# Tuning a minibinder against a bacterial STAS/SEC14 domain-containing protein

Target sequence: MLGQIWVEVVGDLIIARVRGEPTESLLKECQEKVLFLVKDARRGKVLYDTLEMEAPPVDVPLAQRQLDAQLGPVTLRRAVVVPNSKLAYLARLAFGEGDYRVFYNDLSSAIKWLSESTL

Starting minibinder, 92 residues: SVIVPEDSVEAVEESAEDPEFRLALRAARVLIRELRARGHRVVVRIQPGLGWYGIPERMALVQVLRGDSARVAFVVFYDKDEGRPAVLRSKQ

Folding the sequences together gives this model.
Amino acid sequence: MLGQIWVEVVGDLIIARVRGEPTESLLKECQEKVLFLVKDARRGKVLYDTLEMEAPPVDVPLAQRQLDAQLGPVTLRRAVVVPNSKLAYLARLAFGEGDYRVFYNDLSSAIKWLSESTL
Amino acid sequence: SVIVPEDSVEAVEESAEDPEFRLALRAARVLIRELRARGHRVVVRIQPGLGWYGIPERMALVQVLRGDSARVAFVVFYDKDEGRPAVLRSKQ
């Protein structure tokens, strides 16, 4: 399945949706769009909706990890909604030890958690 | 992540409190043996279980070295959907 992304602001969240099999370049484009909105719309909370994402090879999340490491002092809280265990582990590989949380098939809990994150 | 010497993975497996991660480490040991039998050198990293409650368990990253750089990567974890360990690899 050819990969597709959508990145938009909804309320105080940036929502990034990924469908199909992402490439390294698609995820780089996704990150660039997210970071633009963080700066331009002054948002610090991101919801990654990967419910329709297909599992890419390990190379892809490893490349994403390098992109994430280059963020510098930008503070982002991230929720990643996944459809299965494989994508949960790939998300953890991609984000490593950063500030994020993974939710299994549970978009509403992810939104709730992001809404409460200023505690 | 924690770098684990190749010969110490068994000790880490035996001391792991999480039975699912223990099974994943057993699978990683099989993979490591196979790679070493083919003459490869590997680096093993254990990724900690980070984040909030409900986050999946730890996983092992096994990387095959060529000189000082990694050429192929494997992620070994317990796949709760299938009820068994899984191995995912890089495309290279």

The site on this STAS/SEC14 protein includes a helical surface, bearing target V58, K86, Y89, R92 and L93, a loop around E97, and a strand from Y100 to Y104. The binder meets it with several strands and loops. Every structure and outcome here reflects a computational prediction of the interface, with no laboratory measurement behind it.

All mutations are in the binder. Each variant is made from, and compared with, the current lead, which is initially the starting design.

## Binder strands and the target's helical surface

The first variant pairs L50F in strand 2 with A73Q in strand 4, and the modelled interface deteriorates. Originally, L50 rests against target E97 and A73 grazes target V58 and L62. The variant cannot be placed reliably. Either larger side chain might crowd the site.

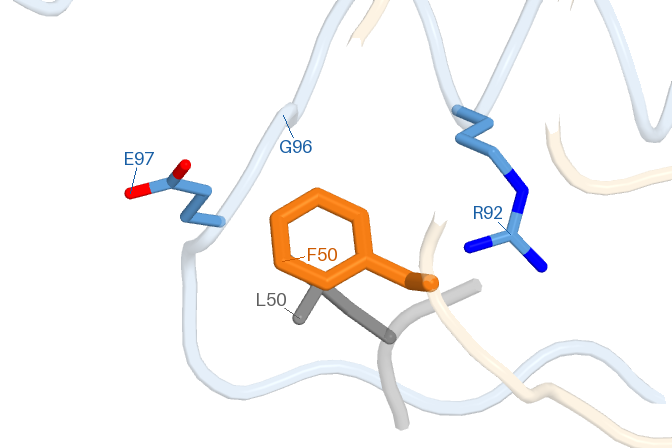
L50F near target R92, G96 and E97, with the old side chain gray, the new one orange and target residues blue. The close-ups each come from a single predicted structure, whose polar contacts are dashed; the discussion ignores those that don't recur across predictions.

E57I, in strand 3, also worsens the prediction. The glutamate lightly touches target Y89 and R92, whereas isoleucine leaves the binding arrangement uncertain. A negative charge near that arginine may be useful even without close contact.

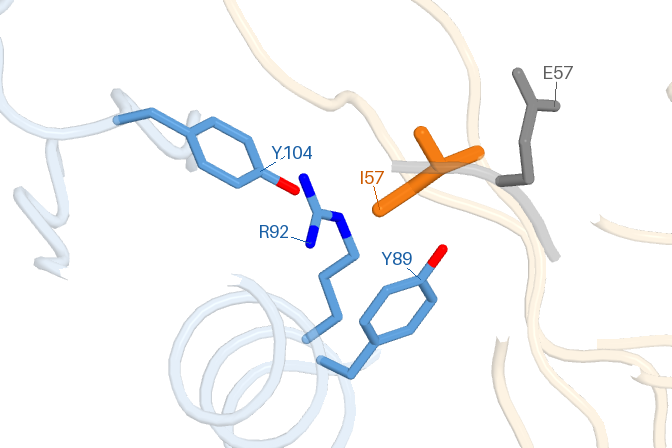
E57I with target Y89, R92 and Y104.

With R58L, next along the strand, the modelled interface declines. Binder R58 only brushes target Y89, and the leucine variant has no dependable placement, so the contacts do not explain the loss.

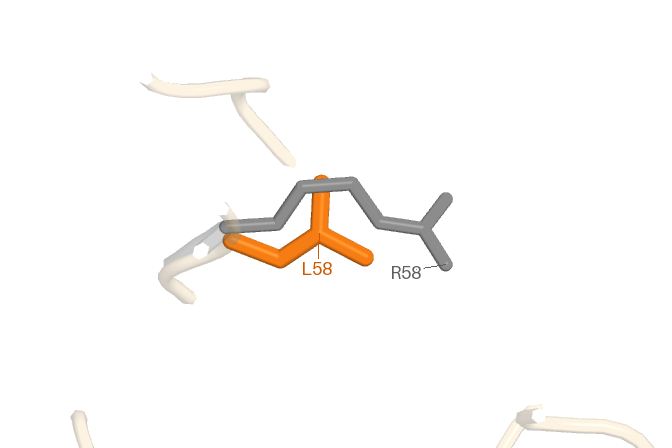
R58L, with no target residue close enough to be drawn.

Combining R58K with F77G in strand 4 gives a poorer modelled interface. Lysine keeps the positive charge, but glycine removes a ring that lies against target K86 and Y89, and the binder's position becomes doubtful. Lost packing is a plausible cause, although neither mutation is tested alone.

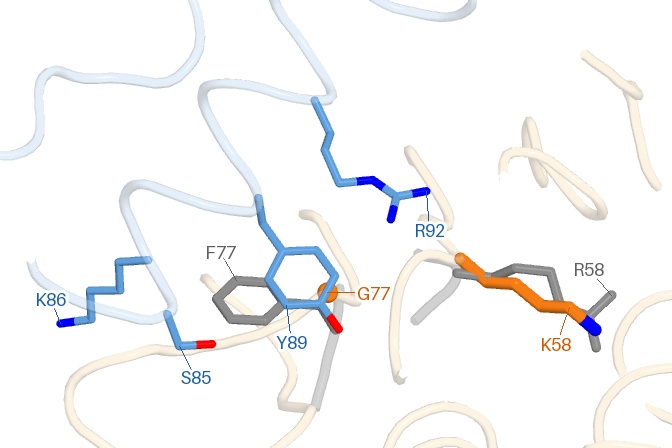
F77G and R58K laid onto the earlier design's pose, with target S85, K86, Y89 and R92.

P56I and M59D, both in strand 3, together degrade the modelled interface. P56 skims target Y89, while M59 nestles against target Y89, R92 and L93. No trustworthy pose emerges for the variant. Aspartate probably suits this largely nonpolar patch poorly, but replacing the proline may contribute.

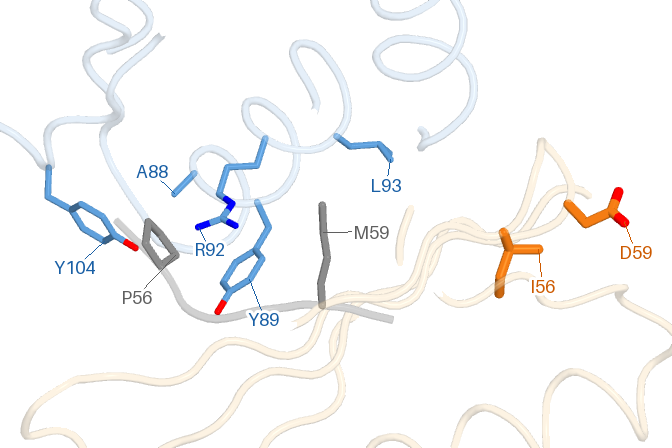
M59D and P56I laid onto the earlier design's pose, with target A88, Y89, R92, L93 and Y104.

The loop mutation E82Q makes the prediction less favorable. E82 has marginal contact with target K86, and the glutamine variant's placement is unresolved. Since the two side chains are similar in size, lost attraction to the lysine is a reasonable inference.

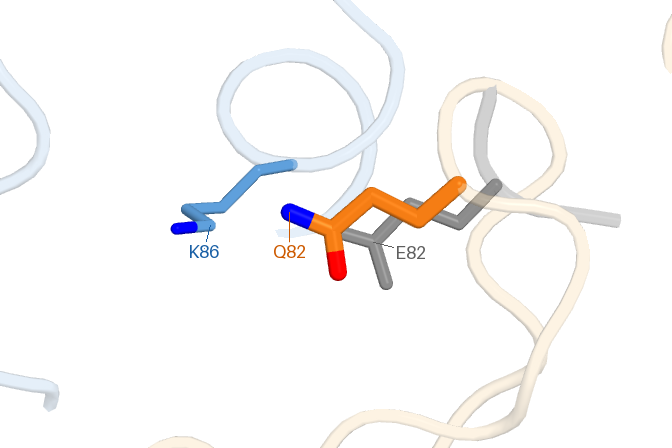
E82Q beside target K86.

When M59E is tried alone, the modelled interface deteriorates. Methionine's packing against target Y89, R92 and L93 gives way to an uncertain arrangement. Glutamate reaches farther than aspartate, but its charge may be equally costly to bury.

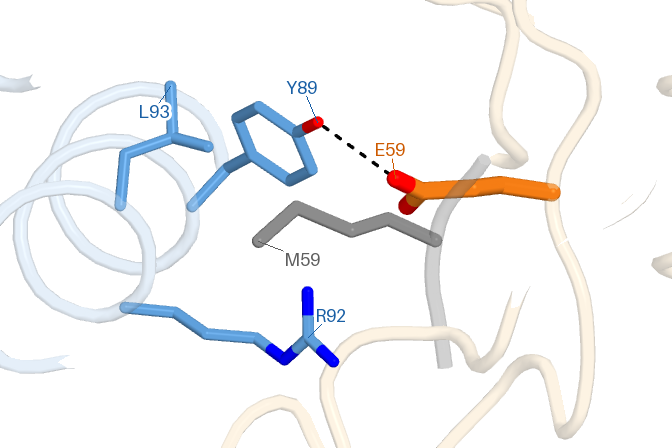
M59E with target Y89, R92 and L93.

M59L also sets the modelled interface back, leaving the starting design as the current lead. Leucine is nonpolar, yet it yields no reliable fit against those same target residues. Taken together, the substitutions here suggest that the patch favors methionine's long, flexible, unbranched shape as well as its hydrophobicity.

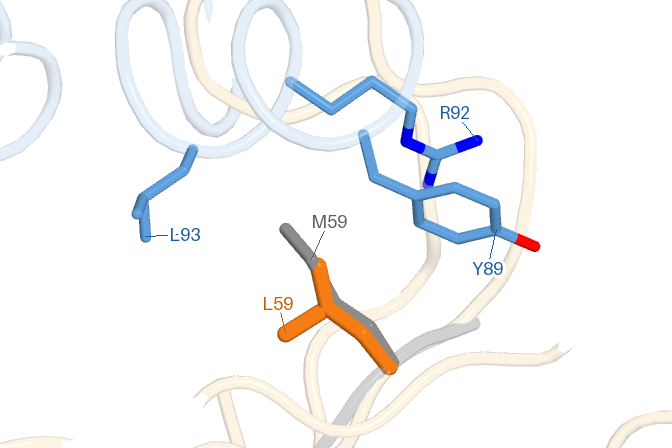
M59L laid onto the earlier design's pose, with target Y89, R92 and L93.

## Binder position 77 and the interface loops

With F77Y in strand 4, the modelled interface improves greatly, and this variant becomes the current lead. Phenylalanine packs against target K86 and Y89, and tyrosine retains the Y89 contact. Elsewhere, binder Y53 gains packing with target E97 and Y100 and a hydrogen bond to the E97 backbone. Binder S1, W52 and D81 lose contacts with target E97, R101 and S85, respectively.

Tyrosine preserves the aromatic ring and adds a hydroxyl, but that group has no evident hydrogen-bond partner on the target. The benefit may therefore come through the wider rearrangement.

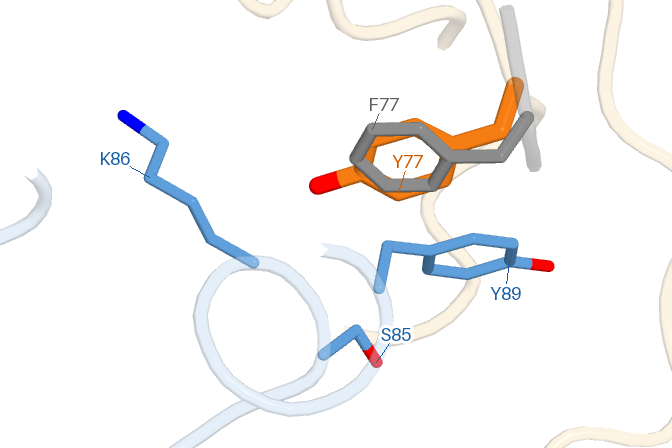
F77Y with target S85, K86 and Y89.

The loop mutations Y53I and D81Q together cause a steep decline in the modelled interface. In the current lead, Y53 engages target E97 and Y100 and pairs backbones with target V102, while D81 hydrogen-bonds to target S85. The variant cannot be positioned with confidence, and disruption of either loop could be responsible.

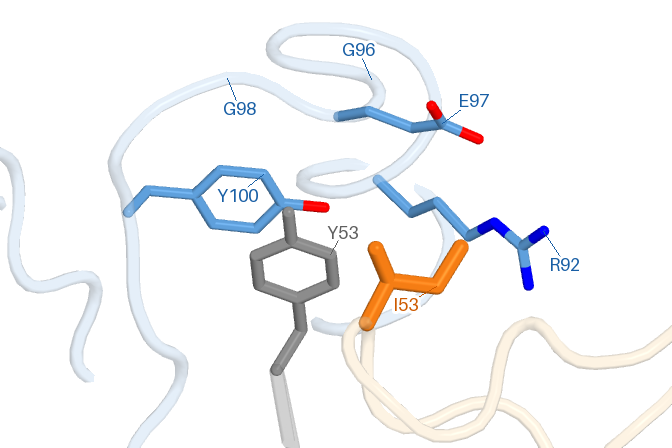
Y53I laid onto the earlier design's pose, with target R92, G96, E97, G98 and Y100.

Near the binder's C-terminus, S90P worsens the modelled interface. Serine grazes target P57, V58 and D59, whereas proline packs against V58. Binder S1, W52 and P56 gain contacts, but Y53 releases target E97 and Y100. Proline's backbone constraint may outweigh the added packing.

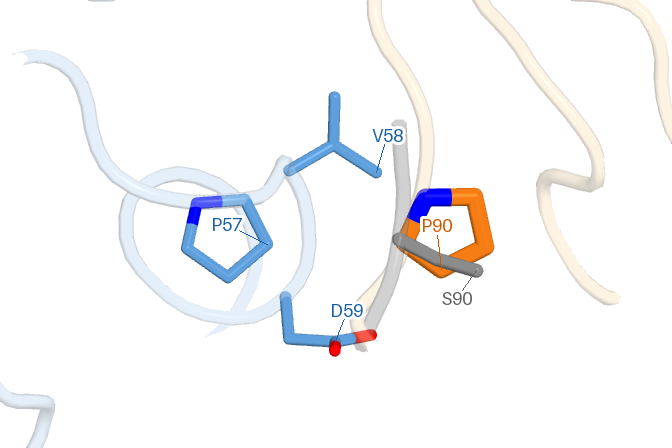
S90P with target P57, V58 and D59.

The loop mutation W52Q improves the modelled interface and joins F77Y in the current lead. Neither side chain makes much contact: tryptophan skims target Y100 and R101, and glutamine skims G98 and Y100. Around it, binder L50 gains packing with target E97, and binder I55 with target Y100. Binder Y53 trades target E97 and Y100 for R101.

Removing a bulky, little-used ring may let the loop settle differently. Y53 gives up the same contacts as with S90P, so that loss alone cannot account for the proline result.

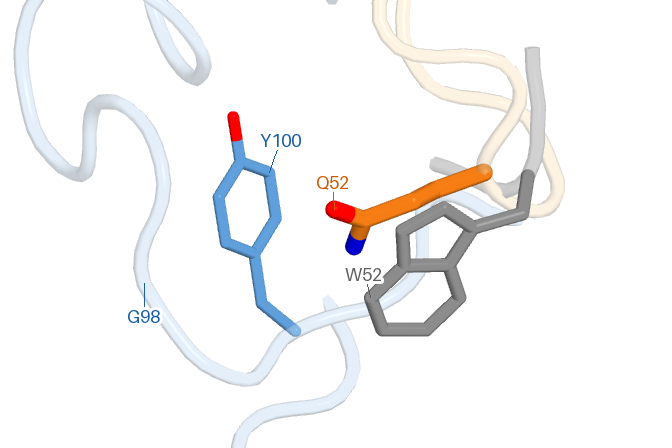
W52Q with target G98 and Y100.

## Binder strand 2 and positions 78 to 81

Under G51N, in strand 2, the modelled interface deteriorates. Glycine has no stable target contact, and asparagine only brushes target R92, R101 and V102. Meanwhile, binder P48 loses its backbone hydrogen bond to target R92, and binder L50 loses packing with R92 and E97. A side chain here may fit poorly with the surrounding backbone as it stands.

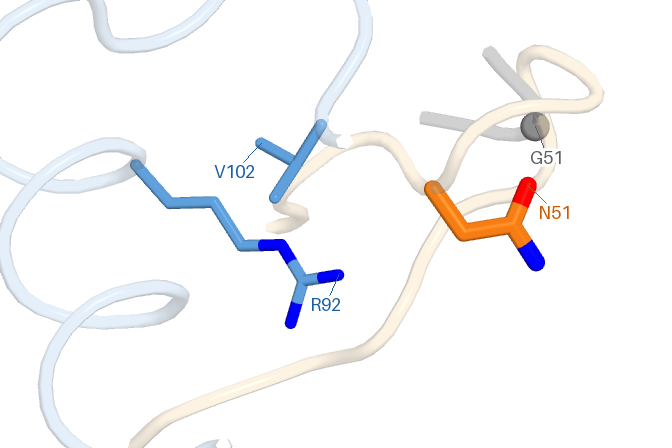
G51N with target R92 and V102, the old binder laid onto the new pose.

P48S, in the same strand, leaves the modelled interface about as good as before and is not kept. The backbone hydrogen bond to target R92 gives way to light contact with target G96 and Y100, and the pose shifts. Binder S1 gains hydrogen bonds to target E97, but binder L50 and Y53 lose packing, and binder R45 approaches the like-charged target R65. Gains and losses appear to cancel.

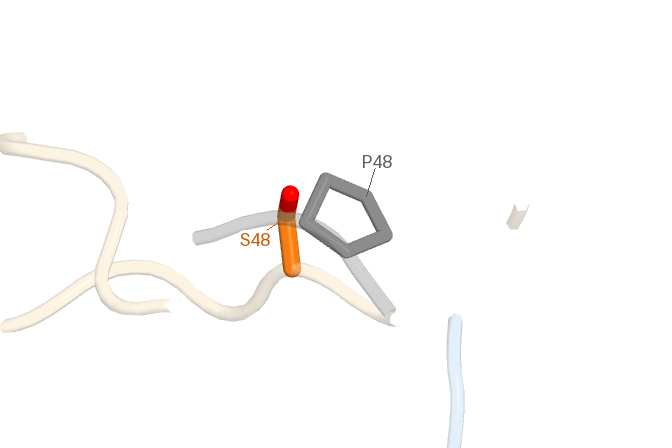
P48S, the old binder laid onto the new pose, with no target residue near enough to draw.

The loop mutation D81L makes little difference to the prediction, and the current lead stands. Aspartate's hydrogen bonds to target S85 are replaced by leucine packing against target Y104. Binder D79 takes up a hydrogen bond to S85, which may explain the tolerance.

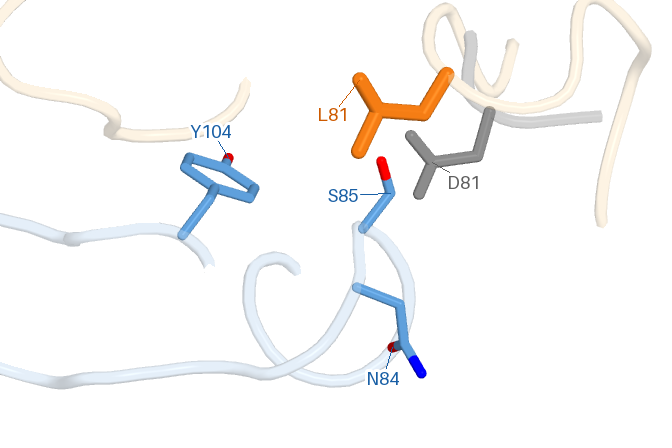
D81L with target N84, S85 and Y104.

Pairing L50E in strand 2 with Y78N in strand 4 makes the modelled interface deteriorate sharply. L50 packs against target R92 and E97, whereas glutamate finds no lasting contact, perhaps because E97 repels it. Position 78 goes from grazing target Y89 to forming a backbone hydrogen bond with it.

Although binder L61 and D81 gain packing, binder Y53 loses its backbone pairing with target V102, I55 leaves target Y100, and K91 loses a salt bridge to target E24. The damage cannot be assigned to one mutation.

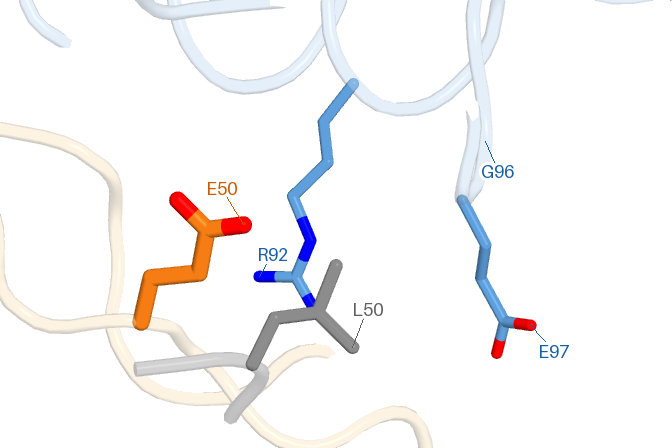
L50E with target R92, G96 and E97.

When P48S and G51N are made together, the modelled interface improves, and both are kept. S48 lightly touches target G96 and Y100, as N51 does target R92, R101 and V102. The pose shifts much as with P48S alone: binder S1 bonds to target E97, binder R45 nears target R65, and binder L50 and Y53 lose earlier packing.

These contacts do not explain why the pair succeeds when one mutation alone is neutral and the other harmful. Removing the proline may free the strand to accommodate asparagine.

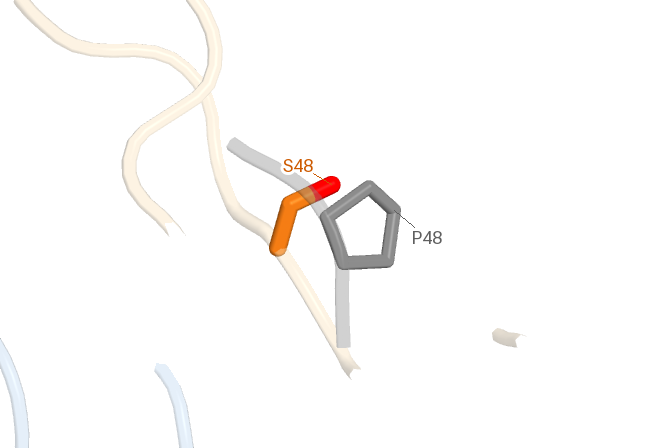
P48S in the paired variant, the old binder laid onto the new pose, with no target residue near enough to draw.

## The whole interface

The best design carries P48S, G51N, W52Q and F77Y. Its interface is confidently predicted and far more favorable than the starting one.

Final sequence: SVIVPEDSVEAVEESAEDPEFRLALRAARVLIRELRARGHRVVVRIQSGLNQYGIPERMALVQVLRGDSARVAFVVYYDKDEGRPAVLRSKQ

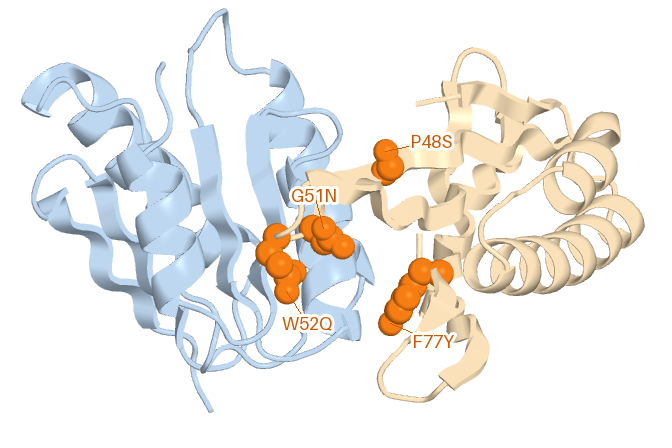
The final complex, with the target pale blue, the binder pale orange and side chains that differ from the start as orange spheres.

Against the target's helices, the predictions favor flexible, nonpolar methionine at binder position 59, touching target Y89, R92 and L93, and tyrosine at 77, touching target K86 and Y89. Binder L61, V72, V75 and L88 extend the nonpolar cover over target V58, L62 and L93. Acidic residues are preferred at binder 57, which forms a salt bridge with target R92, and at 82.

Along the target's strand, the favored arrangement has binder L50 and Q52 pairing backbones with target V102 and packing against R101 and F103, respectively, with S48 and N51 present together. Hydrogen bonds link binder S1 to target E97, Q47 to target R65 and R92, and S90 and K91 to target D59. Binder position 81 accepts aspartate or leucine.

The predictions disfavor an acid or leucine at binder 59, isoleucine at 57, leucine at 58, glutamine at 82, proline at 90, and asparagine at 51 while P48 remains. Replacing binder L50 or Y53, or removing the ring at 77, also looks risky, though that evidence comes only from paired mutations.